# Design review: a minibinder for a Coriobacteriia ferredoxin-type protein

The target is a 4Fe-4S ferredoxin-type domain-containing protein from Coriobacteriia.

Target sequence: MSRIDGGGIALLLDLDDCIGCFGCEAACRETYRYPYHEDWMKVVRREPFLVDGELRQYHLVAPVLDKCRVCYEADPNPLCVTGCAAQALKIGPLEEIVPQAVGRHCALFTA

Starting binder sequence: SLNILRSILKSDLYKEFKKSKNYYLEIIIENDKKKGTATLTLTLREIGDPKHEEIKSRKYIVPN

Predicted starting complex, target first:
Amino acid sequence: MSRIDGGGIALLLDLDDCIGCFGCEAACRETYRYPYHEDWMKVVRREPFLVDGELRQYHLVAPVLDKCRVCYEADPNPLCVTGCAAQALKIGPLEEIVPQAVGRHCALFTA
Amino acid sequence: SLNILRSILKSDLYKEFKKSKNYYLEIIIENDKKKGTATLTLTLREIGDPKHEEIKSRKYIVPN
Repeated sequence: MSRIDGGGIALLLDLDDCIGCFGCEAACRETYRYPYHEDWMKVVRREPFLVDGELRQYHLVAPVLDKCRVCYEADPNPLCVTGCAAQALKIGPLEEIVPQAVGRHCALFTA
Repeated sequence: SLNILRSILKSDLYKEFKKSKNYYLEIIIENDKKKGTATLTLTLREIGDPKHEEIKSRKYIVPN
């Protein structure tokens, strides 16, 4: 088992599969009913861009991972993951998540 | 994948991210199978920023 300074939870988003549908954000908000001025997870749709003539579009998922740790410890398959229609989202310890990013365009979010 | 994780943990942005609970770190990983490398774009962002603007960004190319 690798040791990471302070050990963090990480979200892995498959950027090729994510469609920016807000399913994960909605599932998180519905589960915990947090106040509307709080965001435990927020989806930000971003404009497409070109890389060597190929169109790419990377949406941002901006989690507050301190709260996500509690959810993960209660259920390693939380509703934000199961609520993702594209099945593009994974959660776990940073050291376990990083190997799962190989071979795809991915975003990792850790806090 | 150990090279990717090690590069993240050694980066100055990761160390800066760890100094405050006001930040999260976005890490975009783009694989290049021809070269056997991955490009890591680390972006430091403020939790709760409605505009989601980057504070700092660093790019690394690592073997994978």

Every structure and every change in binding described here is a computed prediction, not a measurement.

## Y14W + E30D

The first variant replaces two binder residues: Y14, in helix 2, which grazes target L94, and E30, in strand 1, which forms a salt bridge with target R56 and rests against H105. Predicted binding is improved over the starting design, and this variant becomes the incumbent, the design on which further replacements are made.

W14 sits against target G7 and L94, while the shorter D30 keeps both of the glutamate's interactions. The larger ring may fill the space better, but neither replacement is tested alone.

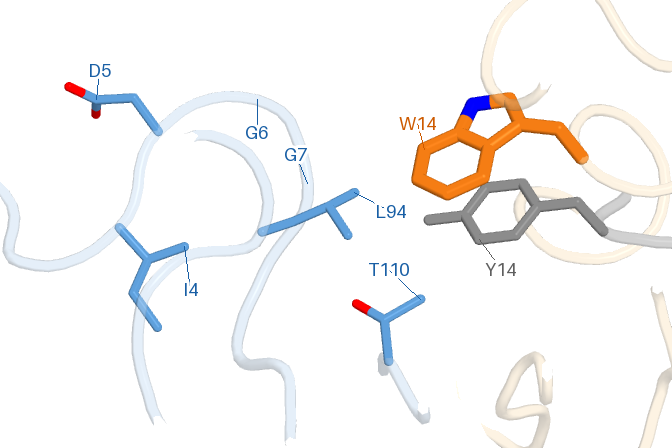
Y14W near target G7, L94 and T110, with the old side chain in gray, the new one in orange and target residues in blue. Each close-up shows one of several predicted models, with close polar atoms joined by dashes; the text follows the consensus of the predictions, so the two can differ.

## G48N

Binder G48, in a loop, shares a backbone hydrogen bond with target V64. With asparagine here, predicted binding is reduced, and the incumbent stays. N48 makes no lasting contact with the target. Glycine allows backbone shapes that most residues resist, so the likely cost is a lost hydrogen bond with nothing gained in exchange.

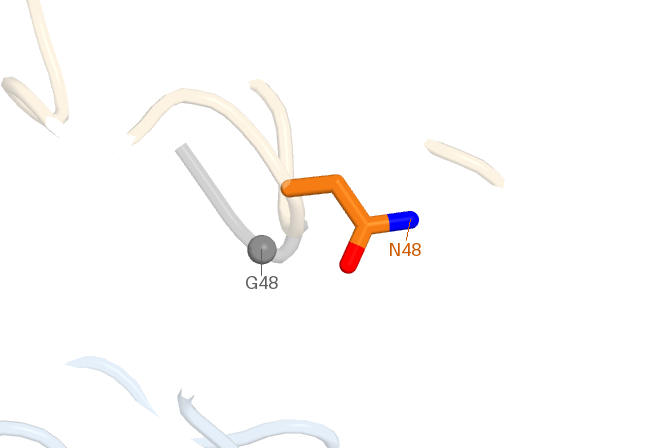
G48N, with the old binder overlaid on the new pose and no target residue near enough to draw.

## I47A + G48W

In the same binder loop, I47 leans on target D66, and G48 has its backbone bond to V64. Making them alanine and tryptophan leaves predicted binding about unchanged, so the pair is not kept.

The binder adopts a different pose. A47 only brushes target L60, A62 and F109, while W48 lies against K42, A62 and V64. The broad indole may repay the lost bond in a way asparagine cannot, though the two replacements cannot be judged separately.

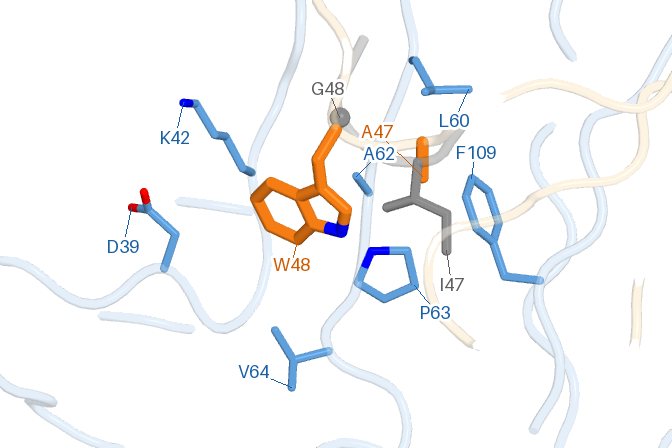
I47A + G48W near target K42, A62 and V64, with the old binder overlaid on the new pose.

## D49S

Serine replaces binder D49, a loop residue in faint contact with target V64. Predicted binding is reduced. S49 finds no stable partner, the pose shifts, and binder W14 loses target G7. The aspartate's own contact hardly explains this; it may help hold the loop's shape.

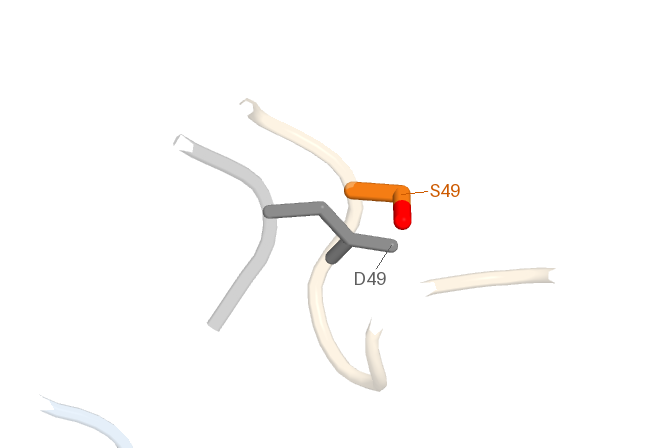
D49S, with the old binder superimposed on the new pose and no target residue in range.

## F17Q

Binder F17, in helix 2, lies against T110 and A111 at the end of the target sequence. Replacing it with glutamine improves predicted binding, and the variant is the new incumbent.

Q17 retains only A111, but contacts appear elsewhere: binder W14 reaches target T110, binder N31 hydrogen-bonds to the backbone of target G103, and binder I47 meets target V64. Removing the phenyl ring plausibly gives the tryptophan room and lets the interface settle.

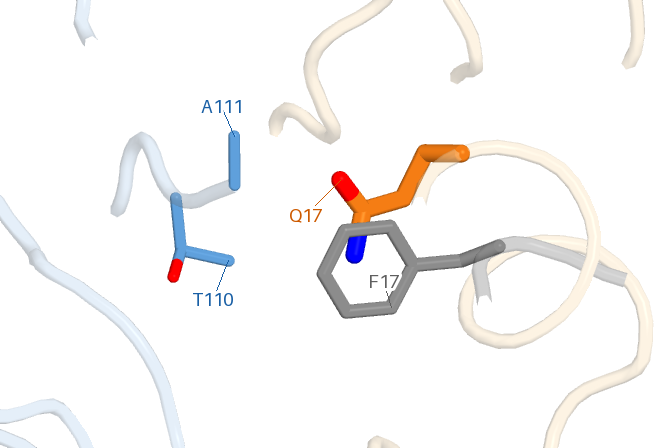
F17Q beside target T110 and A111.

## I29M

In binder strand 1, I29 pairs its backbone with that of target C106. Methionine leaves predicted binding essentially unchanged and is not carried forward.

M29 touches target V102 in place of that bond, and the pose shifts. Binder I8 gains target V98, and binder Y24 trades target L65 for L60 and A107, while binder W14 and Q17 lose target G7 and A111, respectively. The gains and losses appear to cancel.

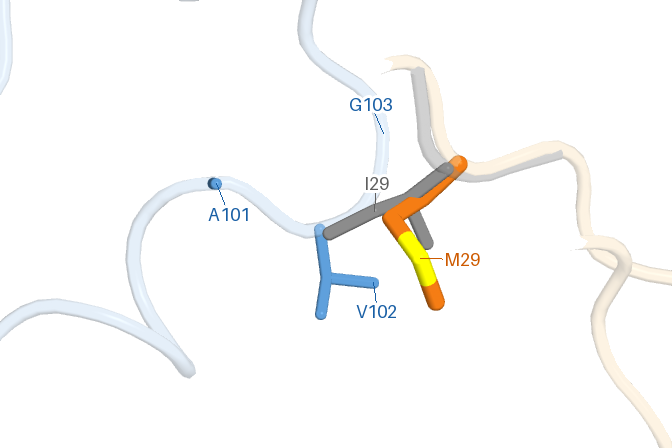
I29M near target A101, V102 and G103, with the old binder overlaid on the new pose.

## I28W

Tryptophan replaces binder I28, a strand 1 residue that nestles against target L15 and A107. Predicted binding is about the same, so the incumbent stands. The binder docks differently, with W28 against target H105. The ring may be too large for the isoleucine's site, yet able to support a comparable arrangement elsewhere.

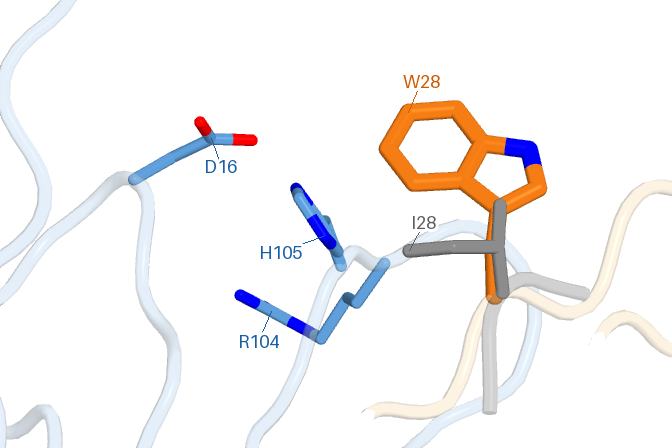
I28W near target D16, R104 and H105, with the old binder laid over the new pose.

## I27F

Binder I27, also in strand 1, holds target L108 through both a backbone hydrogen bond and close packing. Phenylalanine at this position reduces predicted binding.

In a different pose, F27 contacts target L12, A101 and L108, and its backbone bond moves to C106. This suggests that the bulkier side chain pushes the paired strands out of register, at a cost its new hydrophobic contacts do not cover.

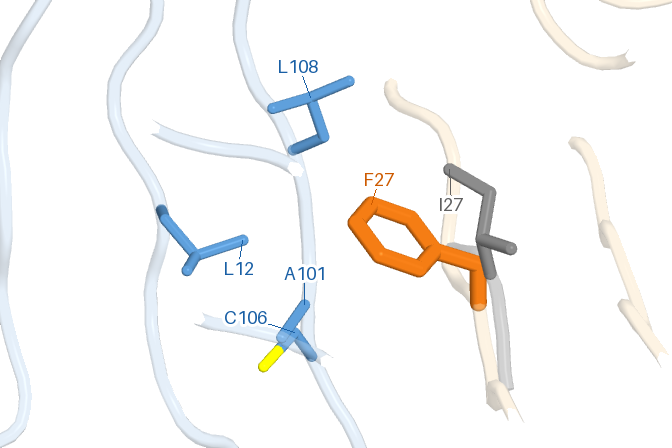
I27F among target L12, A101, C106 and L108, with the old binder overlaid on the new pose.

## I28F

This variant puts phenylalanine at binder I28, whose partners are target L15 and A107. There is no appreciable change in predicted binding, and isoleucine stays. F28 lies against target G103 and R104 in a different pose. Both aromatic replacements end up at the same target loop, which suggests that the original site does not readily take a ring.

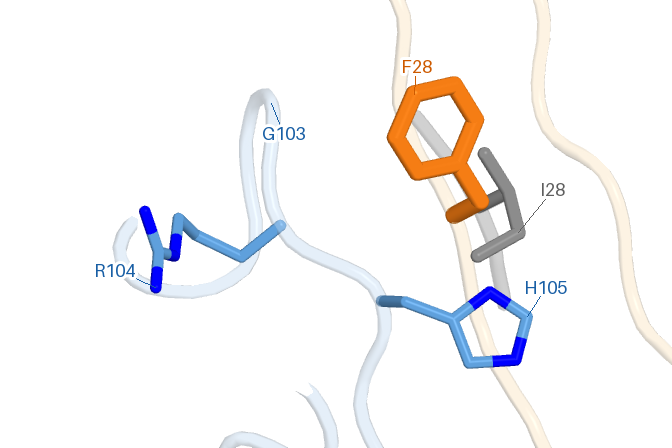
I28F beside target G103, R104 and H105, with the old binder superimposed on the new pose.

## K18V

Binder K18, in helix 2, only skims target G6 and A111. Predicted binding is reduced when it becomes valine. V18 contacts target T110, and the binder takes a different pose. Valine is a poorer helix former than lysine, which might contribute, but the contacts alone do not explain the loss.

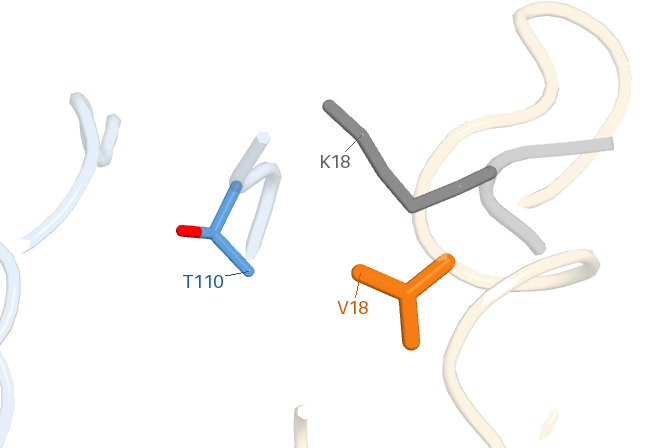
K18V beside target T110, with the old binder overlaid on the new pose.

## R6K

Lysine replaces binder R6, a helix 1 residue with no persistent target contact. Predicted binding is effectively unchanged, and arginine is retained. K6 likewise has no partner, so this swap of one positive side chain for another probably goes unfelt at the interface.

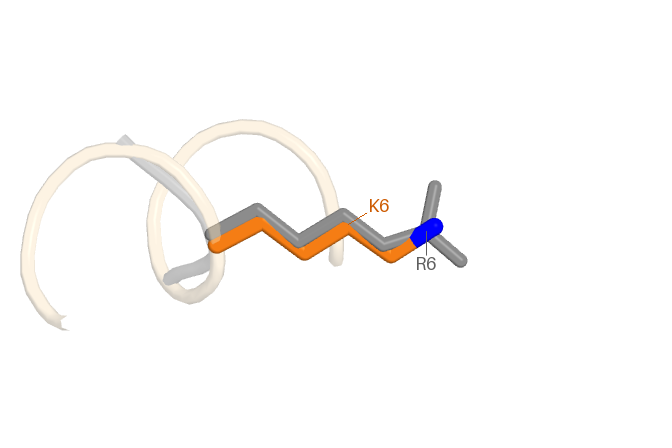
R6K, with no target residue close enough to draw.

## E26H

Binder E26, in strand 1, lies alongside target F109. Histidine in its place reduces predicted binding. The pose is different, with H26 touching and hydrogen-bonding to target H105. That partner is well along the chain from F109, so the new bond seems to come at the expense of a more favorable strand alignment.

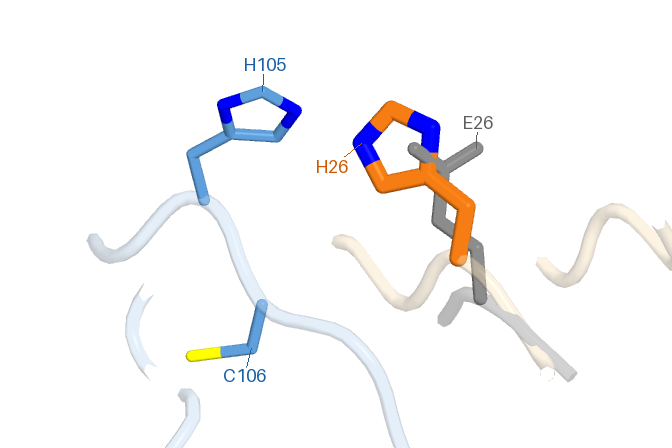
E26H near target H105 and C106, with the old binder laid over the new pose.

## I27Q + N64S

Glutamine replaces binder I27, the strand partner of target L108, and serine replaces the binder's terminal N64, which lightly touches target V102 and G103. Predicted binding is greatly reduced.

The complex cannot be modelled with confidence, so no new contacts can be assigned. A polar amide facing the hydrophobic L108 is a plausible cause, given that phenylalanine also fares poorly here, but a contribution from N64S cannot be excluded.

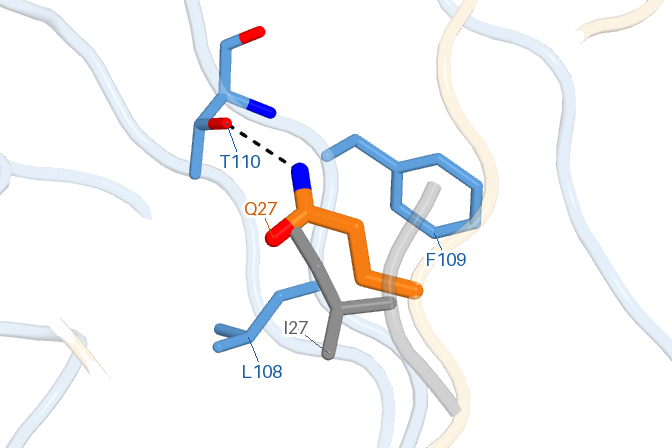
I27Q with target L108, F109 and T110.

## N31P

Binder N31, in strand 1, hydrogen-bonds to the backbone of target G103 and R104 and rests against G103. With proline here, predicted binding is greatly improved, and the variant becomes the incumbent.

P31 gives up those bonds and fits against target G103, R104 and H105. Binder I28 gains target Y58 and loses A107, binder Q17 loses target A111, and binder R45 no longer sits near the like-charged target R46. Proline restricts the backbone and may fix it in a shape that suits the target loop; relief of the charge repulsion may also help.

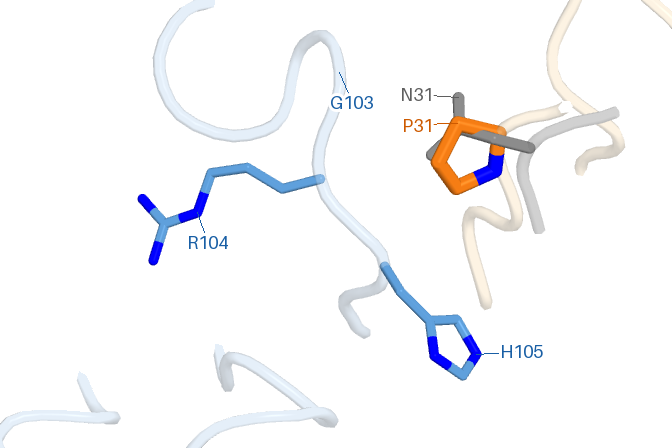
N31P beside target G103, R104 and H105.

## L5I

Binder L5, in helix 1, contacts target I4 and the target helix residues L94, E95 and V98. Its isomer isoleucine gives reduced predicted binding.

I5 keeps only V98, and the pose shifts. Binder L2 picks up target V98, P99 and V102, but binder I4, W14 and I28 lose target V98, L94 and Y58, respectively. Branching next to the backbone probably changes how the helix seats.

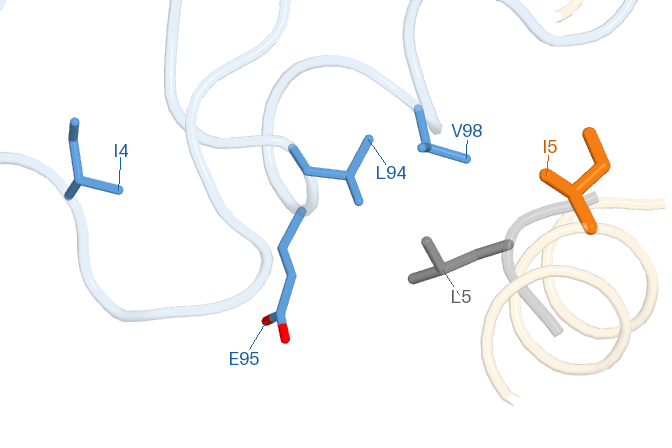
L5I among target I4, L94, E95 and V98.

## L9K + H52P

Binder L9, in helix 1, touches target I4, and binder H52, in a loop, touches target V44. Changing them to lysine and proline reduces predicted binding.

K9 merely grazes target L94, and P52 has no regular partner. Binder Y24 trades target L65 for F109, binder I47 gains target A62, and binder I28 loses target Y58 and L60. Each replacement gives up contact with a hydrophobic residue, so either or both could be responsible.

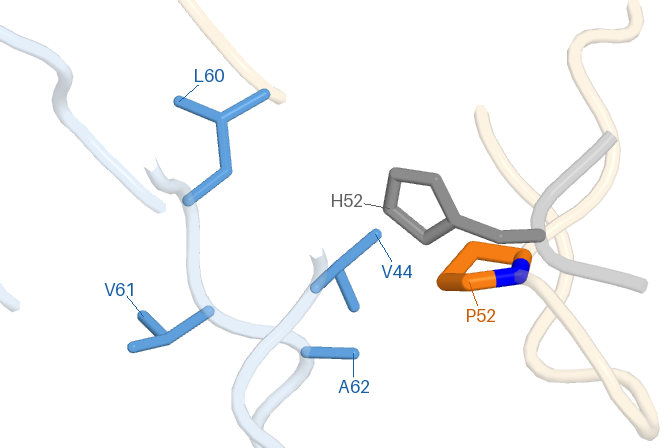
H52P with target V44, L60, V61 and A62.

## L5Q

Glutamine now replaces binder L5, which sits among target I4, L94, E95 and V98. Predicted binding stays roughly level, and leucine is kept.

Q5 retains E95 and V98. Binder S1 gains target V98, binder Y24 gains target P63, and the backbone of binder P50 hydrogen-bonds to target K42, while binder H52 loses target V44. Since glutamine is tolerated and isoleucine is not, shape near the backbone may matter more here than hydrophobicity.

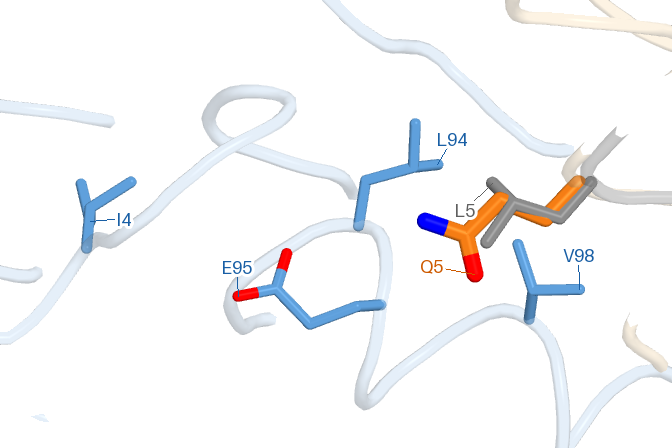
L5Q among target I4, L94, E95 and V98.

## K18R

Arginine replaces binder K18, which has no sustained target contact in the incumbent. The result is reduced predicted binding.

R18 just reaches target A111. Binder L2 gains target V98 and binder Y24 gains target A62 and P63, but binder I4 loses target V98 and binder L5 loses target L94 and E95. A looser helix 1 may be the cost, though its link to position 18 is unclear. Keeping the positive charge is apparently not enough.

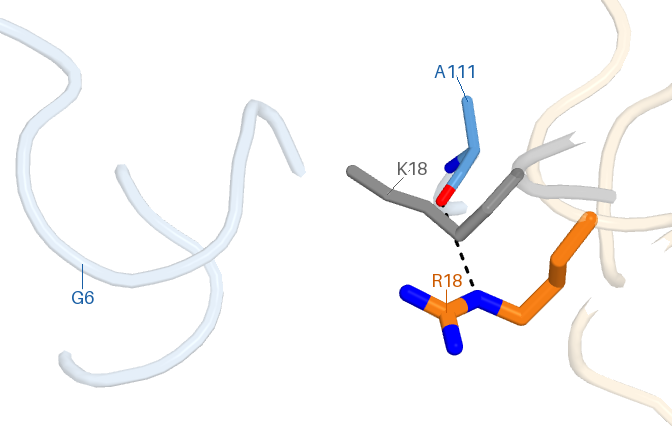
K18R near target G6 and A111.

## Y14W + F17Q + E30D + N31P

The best design overall carries these four replacements. Its predicted binding is greatly improved over the start, and its interface is modelled with confidence.

Final binder sequence: SLNILRSILKSDLWKEQKKSKNYYLEIIIDPDKKKGTATLTLTLREIGDPKHEEIKSRKYIVPN

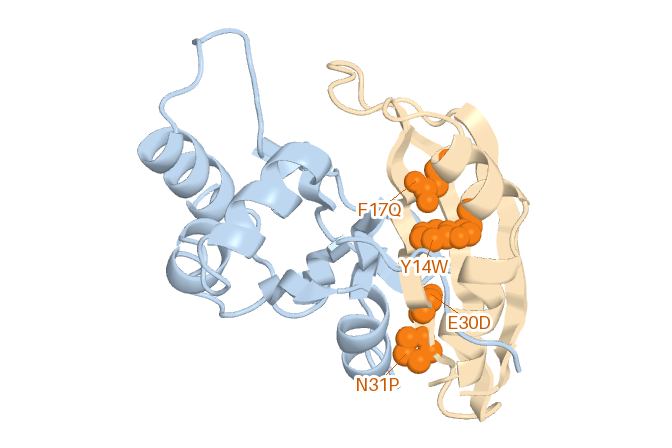
The whole final complex, with the target in pale blue, the binder in pale orange and side chains that differ from the start as orange spheres.

The predictions favor a binder strand paired with the target's last strand, through backbone hydrogen bonds from binder L25, I27 and I29 to target T110, L108 and C106. Along the binder strand, they favor glutamate at 26 beside target F109, isoleucine at 27 against target L108, an aliphatic residue at 28 against target Y58 and L60, and an acid at 30 for target R56. Proline at 31, against the target's G103 to H105 loop, gives the largest predicted gain.

The binder's helices add a mostly hydrophobic patch, in which binder I4, L5 and L9 together cover target I4, L94, E95 and V98. Position 5 accepts leucine or glutamine. The favored combination in helix 2 is a large aromatic at 14, reaching target L94 and T110, with glutamine rather than phenylalanine at 17. In the binder's loop, I47 and H52 rest on target V64 and V44.

The predictions argue against isoleucine at binder position 5, histidine at 26, phenylalanine at 27 and asparagine at 48, and less certainly against glutamine at 27, lysine at 9 and proline at 52, each tested only in a pair. Aromatics at 28 and methionine at 29 move the binder without benefit. Binder K18 and D49 are best left alone: they scarcely meet the target, yet every replacement tried there reduces predicted binding.